A minibinder against an Allomuricauda monooxygenase family protein

The target is an Allomuricauda protein of the antibiotic biosynthesis monooxygenase family, possibly a single domain of it. Its binding site is a largely helical surface, rich in arginine and lysine, with strand residues alongside.

Target sequence: MHVVIYEFEVKTGVDNKFKEAWEKLTKAYLDHAGSYGSRLHKCHNRNYIAYAQWPSKESHAIARRKLTNKSRSLLDELRSTCSNVKILCQLEVLKDYLVHS

Starting binder, 92 residues: SYEEELEGLSPEEKKRFDATMKLLGALSIVPMDDGLTEKDLDKIADLADAAGLSPKALDEAFAKVKKVVESGEGILAQHMIIAREVAKESAQ

In silico complex, binder last:
Amino acid sequence: MHVVIYEFEVKTGVDNKFKEAWEKLTKAYLDHAGSYGSRLHKCHNRNYIAYAQWPSKESHAIARRKLTNKSRSLLDELRSTCSNVKILCQLEVLKDYLVHS
Amino acid sequence: SYEEELEGLSPEEKKRFDATMKLLGALSIVPMDDGLTEKDLDKIADLADAAGLSPKALDEAFAKVKKVVESGEGILAQHMIIAREVAKESAQ
């Protein structure tokens, strides 16, 4: 299982637009690109961090091509709300001790 | 050779062959221990569009690229064979 950690620096005053675009884009990846889902977090007095799960690094690498044209525009909308979008790290799950409820 | 693989391709098929060769190169880095960037992800999507690959064709091409990388033998020659097949199929 492959994990991608994203950081989003969101422009002043557009947090709701960012969260809406992120949510729509995340659903499109679930529907069309085989995503295992994502979780969005807000850091204390900081930017947003997303934890995203994928079947493999290969499935993540080609995911944008699997989006519809309409859903690809959501990536542009998301970027328009951000001053920066960055992959912080890419991880392989070794051990899973999380409580799933 | 590159020119031998182009033989018998239409101008449109030659364009797709060239785009596919670039795509296969970009896909080849994914199995390696290098991290992908936002730019790399956009590049892969753009190159797949330029090559005319459907999502299914992209999955099939990537599976072949992964096997080529794992073998480590005749990488360029195998990429050219794949790109010729894709160029002819993507013309539909």

Every structure and outcome described here comes from computer models of the complex, and none is measured. Each step mutates the binder and is compared with the best design so far.

At the start, the binder's third helix lays Leu41, Ile44, Ala45 and Ala48 along the target stretch from His60 to Arg65, while its acidic residues pair with target arginines. The second helix and the following loop reach target Lys57 and Gln90, and the fourth helix meets target Glu58, Ile62, Arg65 and Lys66.

The first step puts valine in place of Pro31 and isoleucine in place of Leu36, and predicted affinity rises. Position 31, in the second helix, keeps its backbone hydrogen bond to target Lys57, although neighboring Val30 stops packing there. In the loop, Ile36 retains the leucine's contact with target Ala61 and backbone bond to Gln90, and now also rests against Gln90. The branched side chain may fit more snugly, but the mutations cannot be credited separately. Both carry forward.

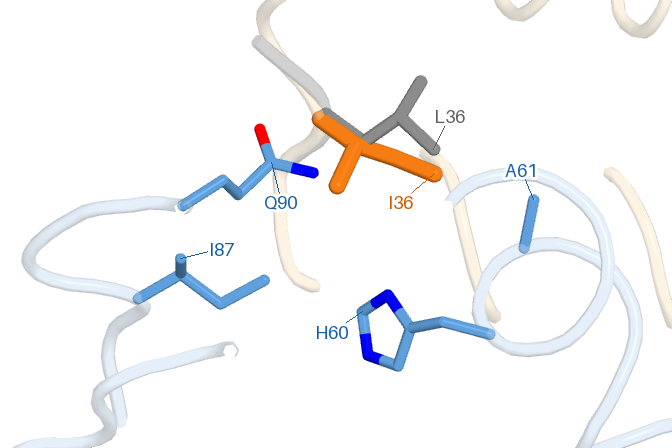
Isoleucine in place of Leu36 near target His60, Ala61, Ile87 and Gln90, with the old side chain gray, the new one orange and target residues blue. Only one of the repeated predictions is pictured each time, with dashes for its possible hydrogen bonds; the text goes by what most predictions agree on, which may be fewer bonds.

Alanine in place of Thr20, alanine in place of Leu53, threonine in place of Ser54 and methionine in place of Phe62 are together expected to help. Position 20 makes no lasting target contact. Loop position 53 still bonds to target Arg65 through its backbone, and 54 still only grazes it. In the fourth helix, Met62 lies against target Glu58 and Ile62 as the phenylalanine did. These unchanged contacts leave the gain unexplained. All four mutations are kept.

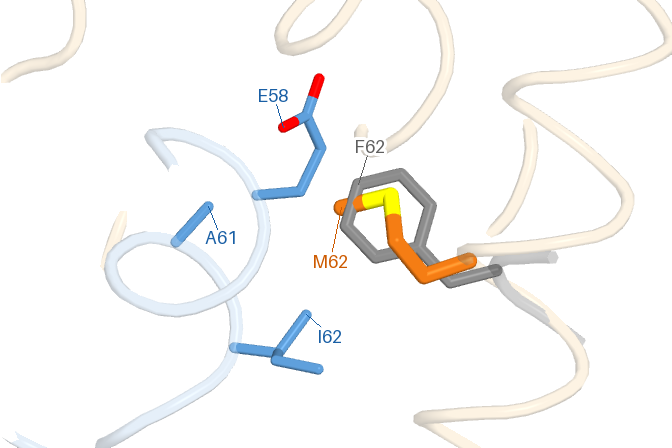
Methionine in place of Phe62, with target Glu58, Ala61 and Ile62.

With glutamate in place of Asp34, glutamate in place of Asp42 and leucine in place of Ile44, predicted affinity falls sharply. Loop residue 34 loses its salt bridge to target Lys57, while Glu42 still pairs with Arg64 and Arg79. Leu44 touches target Ala61 but no longer Ile62. The binder's Met62 also leaves Ile62, and its Ala45 leaves Arg64. Each swap preserves chemical character, so length and branching probably matter to how the third helix sits. The set is dropped.

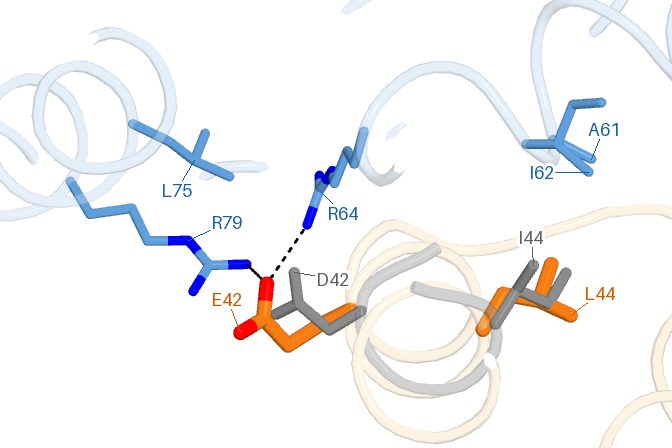
Glutamate in place of Asp42 and leucine in place of Ile44, with target Ala61, Ile62, Arg64, Leu75 and Arg79.

Proline in place of Asp34 and alanine in place of Ser90 leave predicted affinity about level. Pro34 gives up the salt bridge to target Lys57 and merely brushes Gln90, and binder position 90 has no lasting contact in either form. That bridge therefore seems dispensable, and an unlikely sole cause of the previous step's fall. Neither mutation is adopted.

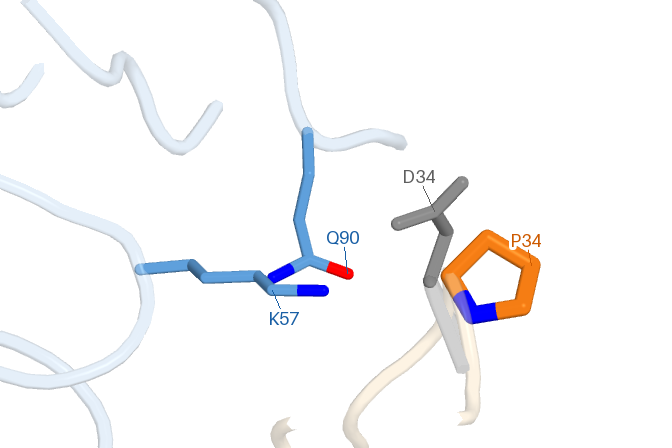
Proline in place of Asp34, with target Lys57 and Gln90.

The next step combines methionine in place of Asp34, glutamine in place of Leu41, glycine in place of Asp49 and serine in place of Asp59. It is expected to hurt greatly, and the model finds no reliable placement for the binder. The aspartates had paired with target Lys57, Arg65, Arg72 and Lys66, and Leu41 had nestled against His60, Ala61 and Arg64. Stripping away complementary charge while making a central hydrophobic residue polar plausibly explains the loss. The set is discarded.

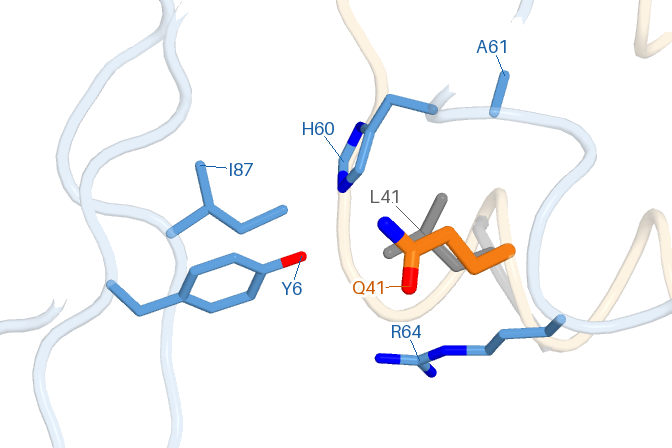
Glutamine in place of Leu41, superimposed on the earlier design's pose, with target Tyr6, His60, Ala61, Arg64 and Ile87.

Predicted affinity falls with leucine in place of Val30 and leucine in place of Ile36. Leu30 keeps its backbone bond to target Lys57 and its contact with Ala61 but loses Glu58, and Val31 no longer bonds to Lys57. Leu36 keeps the isoleucine's partners. A new salt bridge from binder Lys66 to target Glu58 evidently does not compensate, perhaps because the larger residue 30 shifts the second helix. Both mutations are left behind.

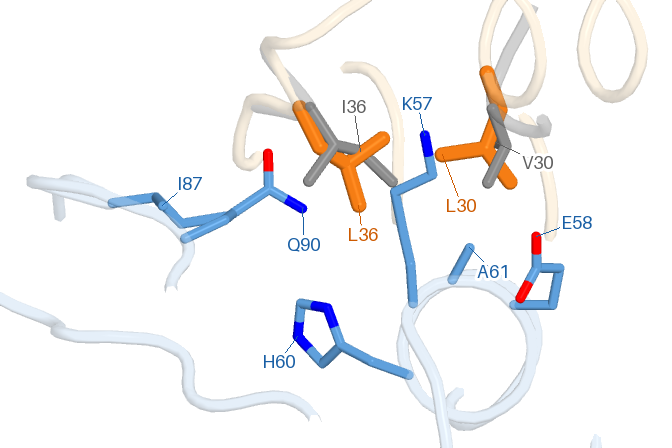
Leucines in place of Val30 and Ile36, with target Lys57, Glu58, His60, Ala61, Ile87 and Gln90.

Alanine in place of Ile36, leucine in place of Glu38 and isoleucine in place of Ala45 make little predicted difference. Ala36 stops packing against target Gln90 but keeps the backbone bond. Leu38 trades salt bridges with Arg64 and Arg79 for wider contact along the target strand, from Val85 to Ile87, and Ile45 extends its reach to Arg72. Meanwhile binder Val30 loses target Glu58, and Ile44 loses Ala61 and Ile62. The new packing may offset these losses. The best design so far stands.

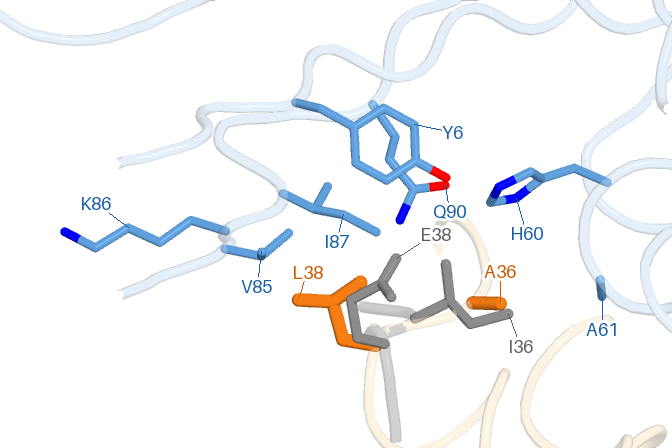
Leucine in place of Glu38 and alanine in place of Ile36, with target Tyr6, His60, Ala61, Val85, Lys86, Ile87 and Gln90.

With arginine in place of Leu6, glutamate in place of Asp33 and proline in place of Ala91, predicted affinity rises. Positions 6 and 91 have no persistent target contact before or after. Where Asp33 only skimmed target Lys57, Glu33 makes a backbone hydrogen bond to it, and binder Gly35 gains one to Gln90. Because these bonds use the backbone, a better-seated loop is a likelier explanation than charge pairing, though no single mutation can claim it. All three carry forward.

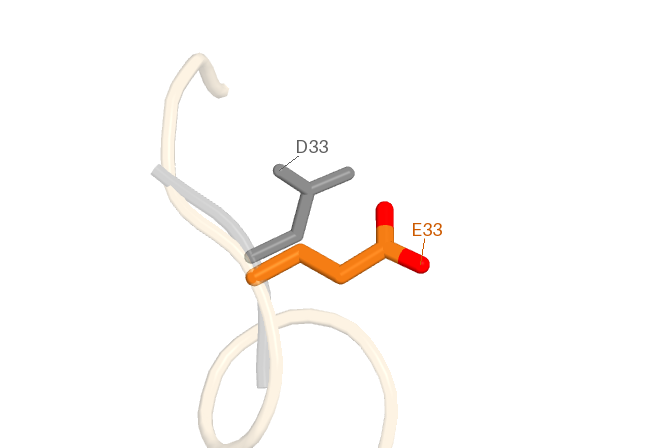
Glutamate in place of Asp33, with no target residue near enough to be drawn.

Leucine in place of Ile36, alanine in place of Leu41, aspartate in place of Thr54 and isoleucine in place of Met62 are expected to hurt. Leu36 no longer packs against target Gln90. Ala41 reaches only Arg64, giving up His60 and Ala61, and binder Ile44 also loses Ala61. Positions 54 and 62 keep their partners. Thinner packing around target Ala61 is the likely cost, and the mutations are not retained.

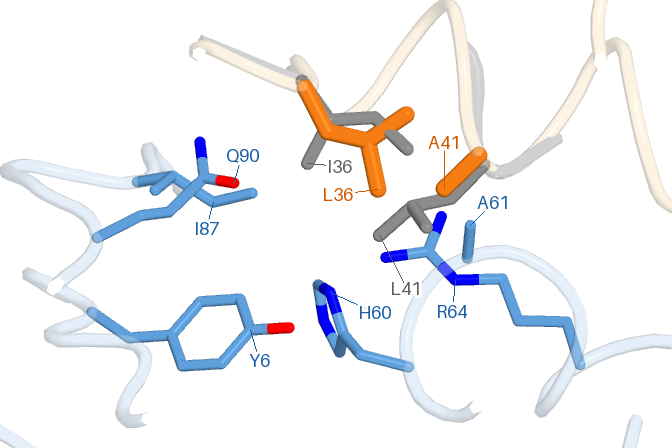
Leucine in place of Ile36 and alanine in place of Leu41, with target Tyr6, His60, Ala61, Arg64, Ile87 and Gln90.

Predicted affinity falls steeply on putting serine in place of Asp42 and glutamate in place of Ala48. Serine offers a hydrogen bond to target Arg79 where aspartate formed salt bridges with both Arg64 and Arg79. Glu48 rests against Arg65 as the alanine did, without forming an ion pair. Farther away, binder Gly35, Ile36 and Glu38 lose target Gln90, Ala61 and Val85, respectively. An acid at one place on this helix apparently cannot replace an acid at another. The pair is dropped.

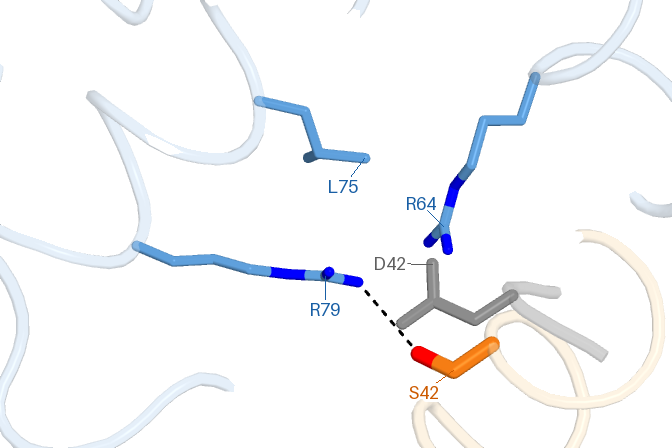
Serine in place of Asp42, with target Arg64, Leu75 and Arg79.

Asparagine in place of Ala53, together with phenylalanine in place of Asp59, is expected to hurt considerably. Asn53 preserves the backbone bond to target Arg65. Phe59, in the fourth helix, exchanges a salt bridge with target Lys66 for contact with Ile62. The ring may be a poor substitute for that charge pair, although the asparagine could contribute. Neither is kept.

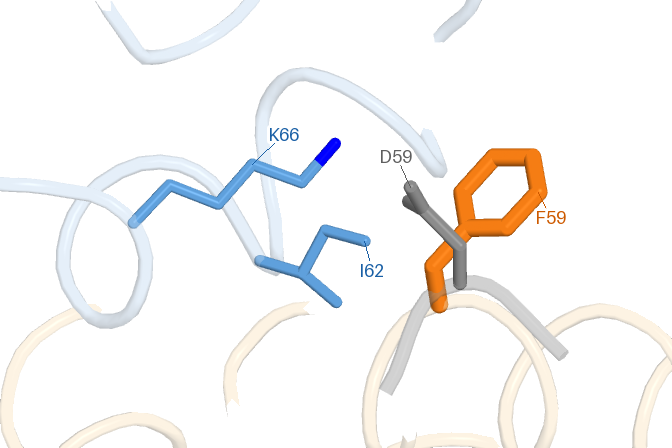
Phenylalanine in place of Asp59, with target Ile62 and Lys66.

Lysine in place of Asp42, alanine in place of Asp49, glycine in place of Ala53 and leucine in place of Lys66 bring a large fall in predicted affinity. The complex is too uncertain to assign new contacts. Previously, Ala53 bonded to target Arg65 and binder Lys66 scarcely met Glu58. The likelier trouble is that the acids facing target Arg64, Arg79, Arg65 and Arg72 are gone, one replaced by a repelling charge. The set is abandoned.

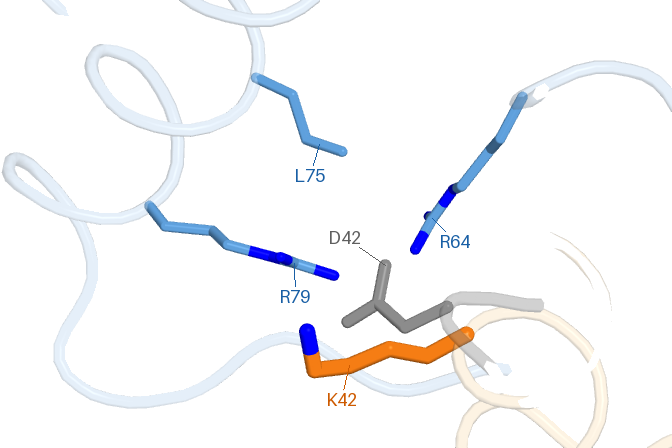
Lysine in place of Asp42, overlaid on the earlier design's pose, with target Arg64, Leu75 and Arg79.

With lysine in place of Ile44 and valine in place of Leu58, predicted affinity falls a long way, and no dependable binding arrangement emerges. Ile44 had covered target Ala61 and Ile62, and Leu58 had lain against Ile62 and Arg65. Placing a charge on this nonpolar patch while shortening its other partner probably undermines the packing. The best design so far is unchanged.

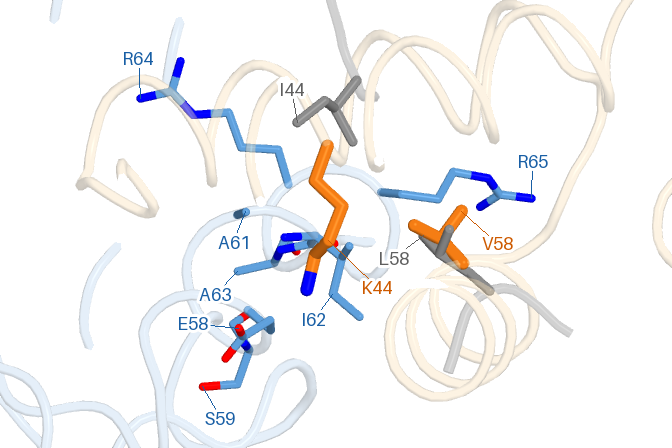
Lysine in place of Ile44 and valine in place of Leu58, set on the earlier design's pose, with target residues Glu58 through Arg65.

Glutamate in place of Ile36 and phenylalanine in place of Lys66 are expected to hurt. Glu36 keeps the backbone bond to target Gln90 and adds another hydrogen bond, but stops packing against Ala61 and Gln90, and binder Gly35 loses its bond to Gln90. Phe66, like the lysine, hardly meets target Glu58. The polar contact seems not to repay the lost nonpolar one, and both mutations are set aside.

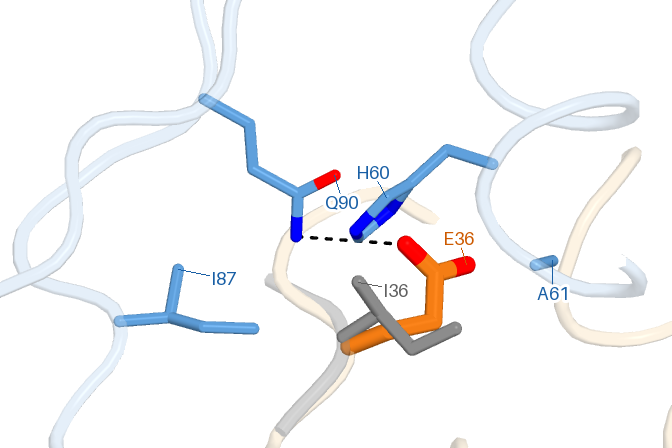
Glutamate in place of Ile36, with target His60, Ala61, Ile87 and Gln90.

A large fall in predicted affinity follows lysine in place of Val31, leucine in place of Ile36 and valine in place of Ile44. Lys31 keeps the backbone bond to target Lys57 but brings a like charge near it. Leu36 stops packing against Gln90, and the shorter Val44 holds target Ile62 but not Ala61. Binder Gly35 and Met62 also lose target Gln90 and Ile62, respectively. Several small misfits may be adding up, and none of the mutations is adopted.

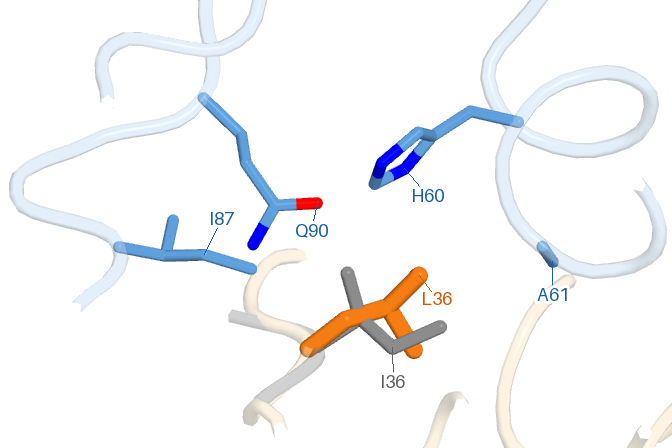
Leucine in place of Ile36, with target His60, Ala61, Ile87 and Gln90.

Arginine in place of Ile44, glutamate in place of Asp49, glutamate in place of Asp59 and aspartate in place of Met62 are expected to hurt severely. The model cannot place the binder with confidence. The glutamates preserve the charges that faced target Arg65, Arg72 and Lys66, though with longer reach. Positions 44 and 62, however, both packed against target Ile62, and charging them is probably costly, especially with an aspartate near target Glu58. The set is discarded.

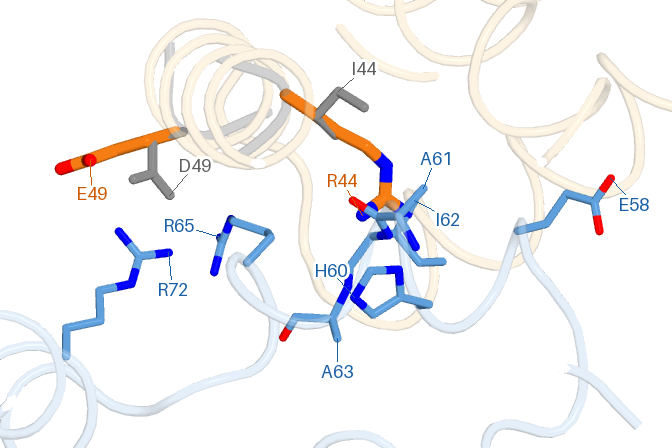
Glutamate in place of Asp49 and arginine in place of Ile44, superimposed on the earlier design's pose, with target Glu58, His60, Ala61, Ile62, Ala63, Arg65 and Arg72.

The best design overall comes from the eighth step and carries Arg6, Ala20, Val31, Glu33, Ile36, Ala53, Thr54, Met62 and Pro91. Its interface is modeled with confidence, and its predicted affinity is far above that of the start.

Final binder: SYEEEREGLSPEEKKRFDAAMKLLGALSIVVMEDGITEKDLDKIADLADAAGATPKALDEAMAKVKKVVESGEGILAQHMIIAREVAKESPQ

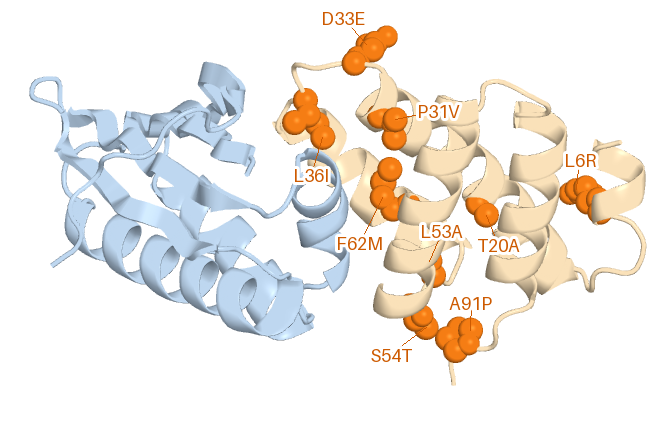
The whole final complex, with the target pale blue, the binder pale orange and side chains that differ from the start as orange spheres.

Since mutations always come in groups, the preferences at single positions are inferences. The predictions favor a binder that covers target Ala61 and Ile62 with well-fitted nonpolar side chains: Val30, Ile36, Leu41, Ile44, Leu58 and Met62. Around these they favor short acids, with Asp42 facing target Arg64 and Arg79, Asp49 facing Arg65 and Arg72, and Asp59 facing Lys66. Backbone hydrogen bonds complete the interface, from binder positions 30, 31 and 33 to target Lys57, from 35 and 36 to Gln90, and from 53 to Arg65. The acids at 34 and 38 appear more negotiable, as does the small side chain at 45. What the predictions disfavor is charge on the nonpolar patch, loss or reversal of the key aspartates, and even conservative replacements at Asp42 and Ile44, where shape seems to count alongside chemistry.